The target is a DUF1007 family protein from Cardiobacterium.

Target sequence: MKTPLLLLLYPALALAHPHQWIDLRITPETDASGALIALHESWEFDPYSSEVLLQRNQDAVALAQFKKDIDQFFADQRGFTYSQTLTFAAPRDTKIDTSGGILRYHYTLPLTQPARGALQFKIYENSYYMDVTYAADQTKQWDNGCRLTIREANPSAEEEELAASFDQNAQAPAGLGAVFAQTSELQCSE

Starting nanobody binder, numbered sequentially along the chain: QVQLQESGGGLVQAGGSLRLSCAASGRTDSIKAVGWFRQAPGKEREFVAAVFWRFGFTYYADSVKGRFTISRDNAKNTVFLQMNSLKPEDTAVYYCAGQLENRYLDKPEDYDYWGKGTQVTVSS

The two are predicted to dock like this:
């Protein structure tokens, strides 16, 4: 299939990658010792994408199929890059929230082993079809002792031109999304 | 906690050009997009152009497409609106606005911070 199911048909807005914009929110979950054991992720779609996707999926049968399609899309295209070895179990508690006409996709991503110390990572969509950035209201300190620092991406002019060369039907290289991803550092107690 | 300051307005003859600037200060790392709007006397505020803060992707109202160019200089926290081939109907107060979340680019109610405006007058 040449066209992804989440494709936004709004040619005046995005003629090249990216075609969708995500406000990302994360919440770290710790065990009693303060080690990180899971991340809760919330991916909020821009209103142009939300409007198109929700208009196409209004009845219960269509919405059920859409949930299956978005689950598969995130399983295939959600990218993570880590500075240390981390292993995740399958996502749990996947759900769609459509309140206010905005599409939000949520899940919990458990670690197979608790993690301590400073963890450095990127969260992105693999092909850069979606530009993923933290929401302005992203919490950066939690009562469980976790602290998040966010650093902006610094792509070269050549990398920006490469992204601009891919229209909605082109296949971008795997990992293009990481080039434009913000770098996160999360530390949950020592 | 974001402040926006427009400059570069003035009087110009039809067919002429002006370059508007919008300088942002404060917590500018929270901005997702900057838009330009304009308001002529007796009319509602209307969308002109917007640019995404991170990577310079742009969007234009049909009425200015091909004549106006929006751009950004993130090193100086400044957004520009280059206005060419100006017409008397471009006469308005021009406002820059900042958006903190991915919202509609052409709706004034979706912008969180606003400048005070700069007058552009195009004489025939």
């Amino acid at each position: 299939m040449k066209t992804p199911l989440l494709l936004l048909l709004y040619p005046a807005l995005a003629l090249a990658h990216p075609h969708q914009w995500i406000d990302l929110r994360i919440t770290p979950e710790t065990d009693a010792s303060g080690a990180l054991i899971a991340l809760h992720e919330s991916w909020e779609f821009d209103p142009y994408s939300s409007e198109v996707l929700l208009q196409r999926n209004q009845d219960a049968v269509a919405l059920a199929q859409f949930k299956k399609d978005i689950d598969q899309f995130f399983a295939d295209q959600r990218g993570f890059t880590y500075s240390q070895t981390l292993t995740f179990a399958a996502p749990r508690d996947t759900k769609i929230d459509t309140s206010g006409g905005i599409l939000r996709y949520h899940y919990t991503l458990p670690l197979t082993q608790p993690a301590r110390g400073a963890l450095q990572f990127k969260i992105y969509e693999n092909s850069y079809y979606m530009d993923v950035t933290y929401a302005a209201d992203q919490t950066k300190q939690w009562d469980n002792g976790c602290r998040l620092t966010i650093r902006e991406a610094n792509p070269s002019a050549e990398e920006e031109e490469l992204a601009a060369s891919f229209d909605q039907n082109a296949q971008a290289p795997a990992g293009l999304g990481a080039v434009f991803a913000q770098t996160s550092e999360l530390q949950c107690s020592e | 906690q974001v402040q926006l300051q427009e400059s570069g307005g003035g009087l110009v003859q039809a067919g002429g050009s002006l370059r508007l600037s919008c300088a942002a200060s404060g917590r500018t790392d929270s901005i997702k997009a900057v838009g330009w709007f304009r308001q002529a006397p007796g009319k509602e505020r209307e969308f002109v152009a917007a640019v995404f803060w991170r990577f310079g992707f742009t969007y234009y109202a049909d009425s200015v497409k091909g004549r106006f160019t929006i751009s950004r200089d993130n090193a100086k926290n400044t957004v520009f609106l280059q206005m060419n081939s100006l017409k008397p109907e471009d006469t308005a107060v021009y406002y820059c606005a900042g958006q903190l979340e991915n919202r509609y680019l052409d709706k004034p109610e979706d912008y969180d911070y606003w400048g005070k405006g700069t007058q552009v007058t195009v004489s025939s």

All structures and binding effects here are computational predictions, not experimental measurements.

## Variant 1: Y104->L

Problem: Binder Y104, in CDR3, packs against target P47 and Y48 and hydrogen-bonds to E51. Is the predicted effect of Y104->L on affinity enhancing, neutral or detrimental?

Solution: Detrimental. The model cannot place this variant reliably. Leucine lacks tyrosine's ring and hydroxyl, which probably both suit this helical patch. The starting design remains the current lead.

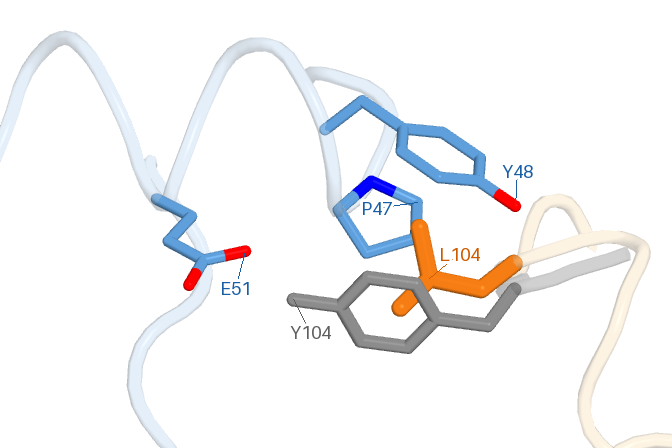
Y104->L overlaid on the earlier pose near target P47, Y48 and E51, with the old side chain gray, the new orange and target residues blue. Throughout, dashed lines are the polar contacts of just the one model drawn; the text counts only contacts that most of the models share.

## Variant 2: K32->V

Problem: Binder K32, in CDR1, forms a salt bridge with target D23 and hydrogen-bonds to T133 and the Y134 backbone. Is K32->V harmful or helpful to the complex?

Solution: Harmful, by prediction, so it is dropped. No trustworthy pose emerges, plausibly because a short, nonpolar valine cannot replace those polar bonds.

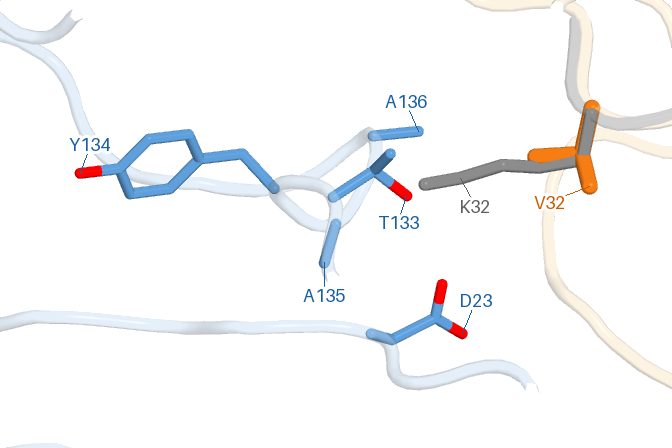
K32->V overlaid on the earlier pose near target D23, T133 and Y134.

## Variant 3: F55->G

Problem: Binder F55, in CDR2, rests against target P155 and F180. Would you keep the F55->G variant or drop it?

Solution: Keep it; predicted binding improves greatly, making this the current lead. Glycine only grazes target P18 and Y128. Binder R54 gives up its salt bridge to target E152 but packs against D131, while binder D29 now meets E152. Removing the bulky ring may let the loops settle better.

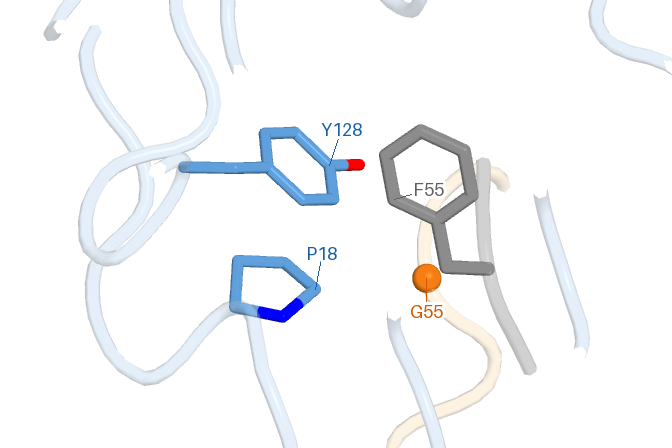
F55->G near target P18 and Y128, with the old binder overlaid on the new pose.

## Variant 4: Y104->I

Problem: In the current lead, binder Y104 lies against target P47 and Y48. In the model, does Y104->I tighten or loosen the complex?

Solution: It loosens the modelled complex greatly and is dropped. The pose is uncertain. As with leucine, hydrophobicity alone seems a poor substitute for a flat aromatic ring.

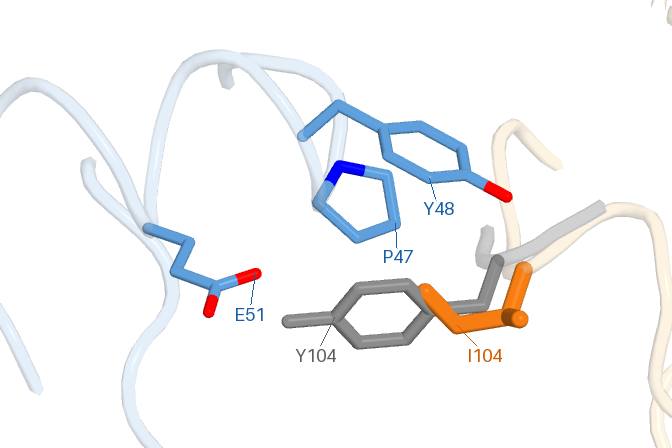
Y104->I beside target P47, Y48 and E51.

## Variant 5: K32->M

Problem: Binder K32 still bonds with target D23, T133 and the Y134 backbone. How would you classify K32->M: enhancing, neutral or detrimental?

Solution: Strongly detrimental to predicted affinity, with no dependable pose, so lysine stays. Methionine has similar length but no charged amine, suggesting that the amine is what this site needs.

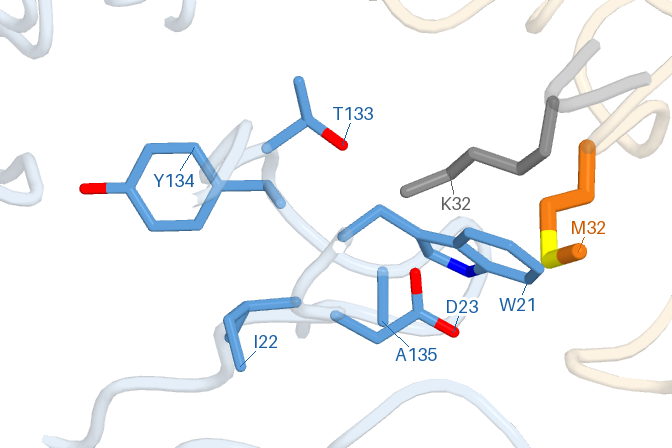
K32->M near target D23, T133 and Y134.

## Variant 6: D106->T

Problem: Binder D106, in CDR3, only brushes target Y48. Does D106->T harm or help the complex?

Solution: It is predicted to do considerable harm and is dropped. Threonine also just brushes Y48, and a hydrogen bond from binder N74 to target E160 disappears. These contacts hardly explain so large an effect; the lost charge may matter.

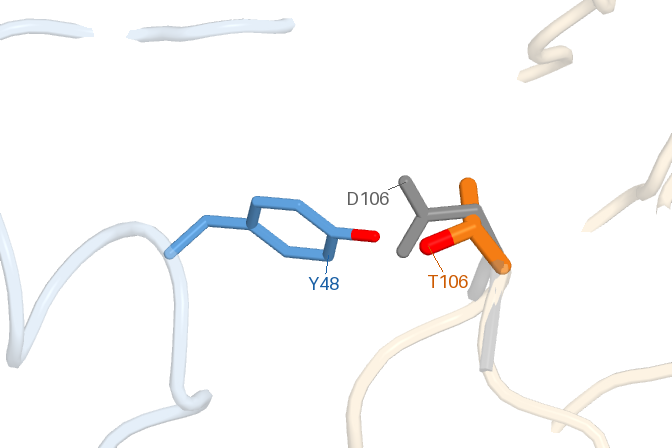
D106->T beside target Y48.

## Variant 7: D106->E

Problem: D106->E lengthens the binder side chain that skims target Y48. Would you keep this variant or drop it?

Solution: Either way; predicted binding barely shifts, and the current lead stands. Glutamate hydrogen-bonds to Y48. The binder's N74 bond is lost here too, so that loss alone is unlikely to explain threonine's result. Keeping a negative charge may matter more.

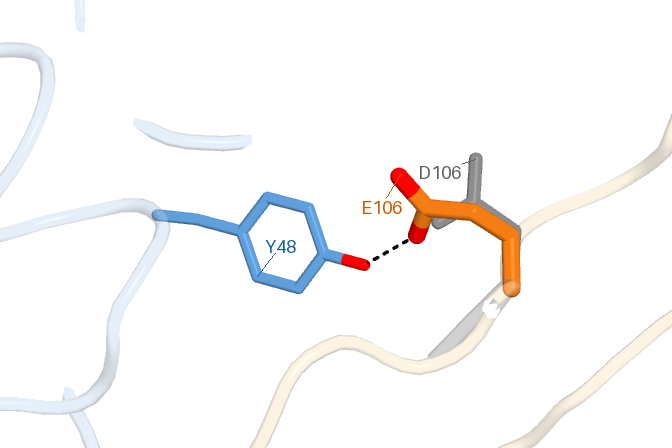
D106->E beside target Y48.

## Variant 8: Y104->V

Problem: Y104->V puts a small, branched side chain where the binder's ring meets target P47 and Y48. Does the modelled complex tighten or loosen?

Solution: It loosens, so tyrosine stays. Valine reaches P47 but no longer packs against Y48, and the binder's N74 bond is lost. Valine is probably too small to cover the patch.

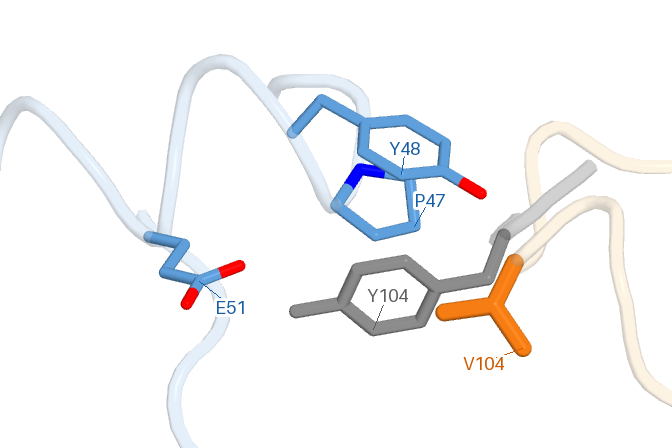
Y104->V beside target P47, Y48 and E51.

## Variant 9: S30->N

Problem: Binder S30, in CDR1, makes glancing contact with target A136. Is S30->N enhancing, neutral or detrimental?

Solution: Neutral for predicted affinity, leaving the current lead in place. Asparagine's contact is just as light, suggesting a peripheral position. Binder E101 loses its salt bridge to target R25 at no evident cost.

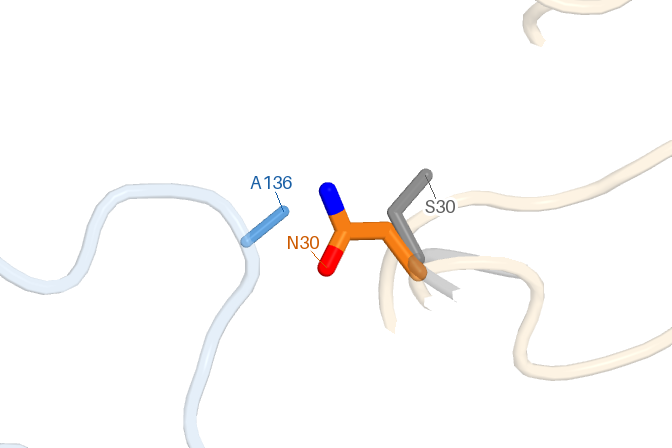
S30->N beside target A136.

## Variant 10: R54->E

Problem: Binder R54, in CDR2, forms a salt bridge with target D131, packs against D131 and T133, and hydrogen-bonds through backbone atoms with W21 and F180. Is R54->E harmful or helpful?

Solution: Very harmful, by prediction, so it is dropped. The model finds no convincing pose. Reversing the charge probably turns attraction to D131 into repulsion.

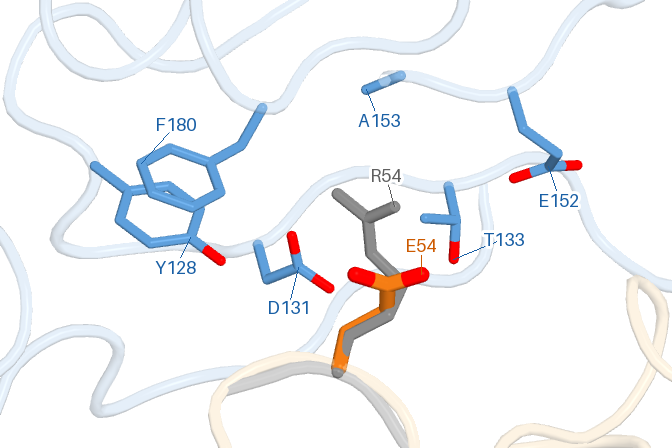
R54->E overlaid on the earlier pose near target D131, T133, E152 and F180.

## Variant 11: S30->D

Problem: S30->D adds a negative charge where the binder lightly touches target A136. Would you keep it or drop it?

Solution: Either way; predicted binding is about the same, and serine stays. Aspartate packs against A136, while the binder's N74 bond is lost. This position seems to tolerate small polar residues.

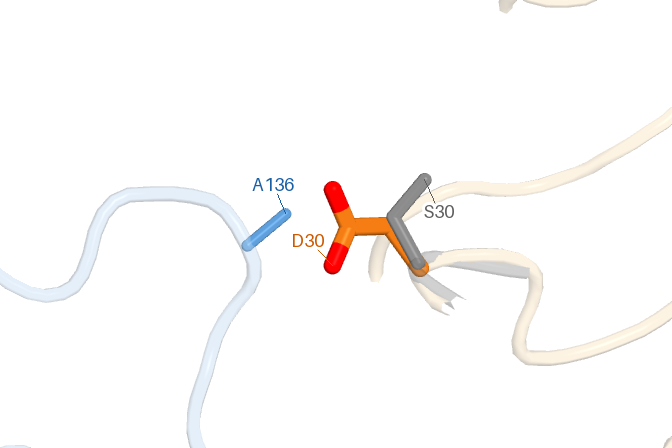
S30->D beside target A136.

## Variant 12: D29->S and F52->R

Problem: Binder D29, in CDR1, presses against the like-charged target E152, and binder F52, in CDR2, lies against target W21. Do D29->S and F52->R together tighten or loosen the complex?

Solution: They tighten the modelled complex, and this variant becomes the current lead. Both new residues keep those packing partners. Serine may relieve repulsion, and arginine can pair favorably with a tryptophan ring, but neither mutation is tested alone, so the credit cannot be assigned.

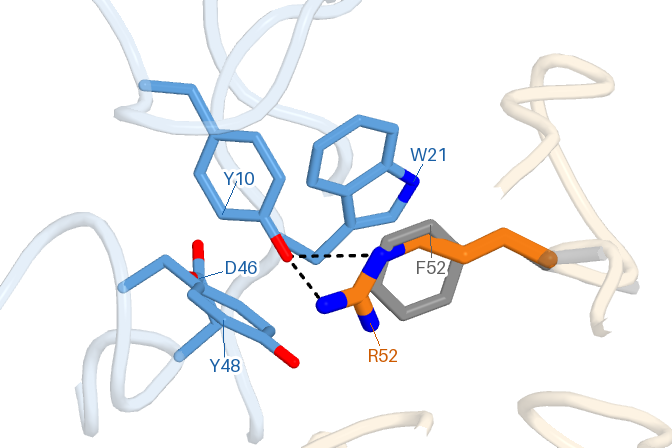
F52->R near target W21, D46 and Y48.

## Variant 13: E101->K and Y104->L

Problem: Binder E101, in CDR3, forms a salt bridge with target R25, packs against A135 and hydrogen-bonds to the A136 backbone, but sits near acidic D23 and D137. Binder Y104 contacts target P47, Y48 and E51. Is combining E101->K with Y104->L enhancing, neutral or detrimental?

Solution: Strongly detrimental in the prediction, so both are dropped, although the binder's N74 bond returns. Lysine loses glutamate's contacts and faces positive R25. Leucine keeps P47 and Y48 but loses the E51 hydrogen bond. Y104->L fared poorly alone on the starting design, so lysine's share is unclear.

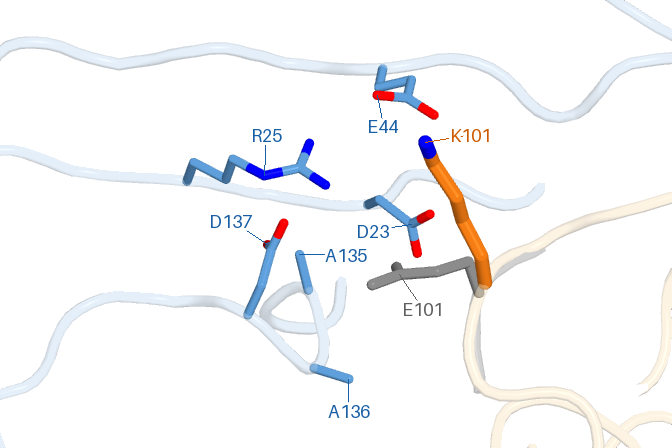
E101->K near target D23, R25, A136 and D137.

## Variant 14: E101->N

Problem: E101->N removes the binder charge that pairs with target R25 and lies near D23 and D137. Is it harmful or helpful?

Solution: Helpful, by prediction, and this is now the current lead. Asparagine keeps the A135 packing and A136 backbone bond and also packs against D23, while binder L100 gains contact with A136. Among mixed charges, a neutral amide probably avoids enough repulsion to outweigh the lost salt bridge.

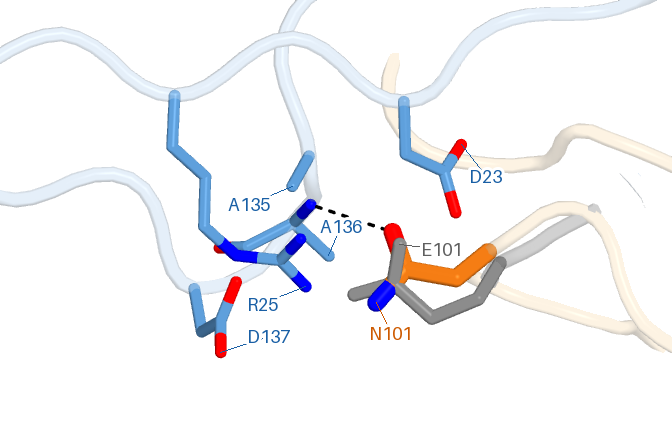
E101->N near target D23, R25, A135, A136 and D137.

## Variant 15: N102->R

Problem: Binder N102, in CDR3, nestles against target W21, D23 and D46, hydrogen-bonding to D23 through both side chain and backbone. Would you keep N102->R or drop it?

Solution: Drop it; predicted binding suffers. Arginine gains salt bridges to target D23 and D131 and a hydrogen bond to T133. However, binder K32 loses its own T133 bond, and L100 and N101 lose packing. The longer side chain seems to compete with neighbors that already serve this site.

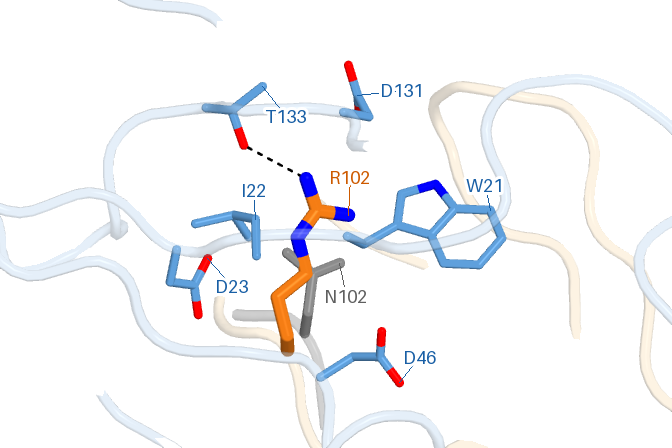
N102->R near target W21, D23, D46, D131 and T133.

## What this target wants

The best design overall is variant 14, carrying D29->S, F52->R, F55->G and E101->N. It has a confidently modelled interface and is predicted to bind far better than the start.

Final sequence: QVQLQESGGGLVQAGGSLRLSCAASGRTSSIKAVGWFRQAPGKEREFVAAVRWRGGFTYYADSVKGRFTISRDNAKNTVFLQMNSLKPEDTAVYYCAGQLNNRYLDKPEDYDYWGKGTQVTVSS

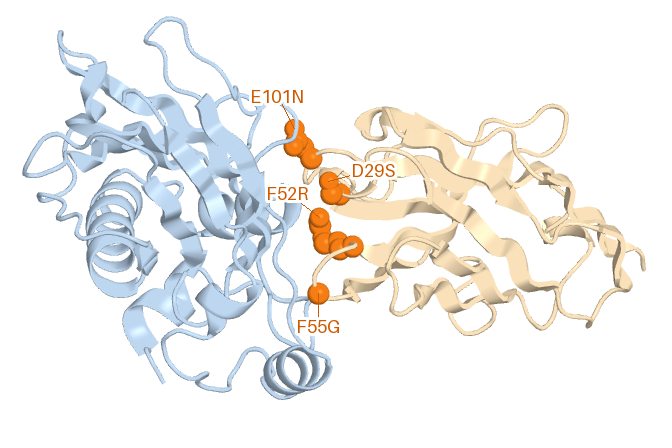
The final complex, with the target pale blue, the binder pale orange and side chains that differ from the start as orange spheres.

The predictions favor positive binder residues facing the target's acidic strands: K32 at D23 and R54 at D131. In CDR3, they favor compact neutral amides at 101 and 102, around target D23, and tyrosine at 104 against target P47, Y48 and E51. They also prefer glycine over phenylalanine at binder position 55, an acidic residue at 106, and S29 with R52 as a pair. Position 30 accepts each small polar residue tried.

The predictions argue against removing the binder's charge at 32, reversing it at 54, placing aliphatic residues at 104 or threonine at 106, and crowding the site with arginine at 102, even for extra salt bridges.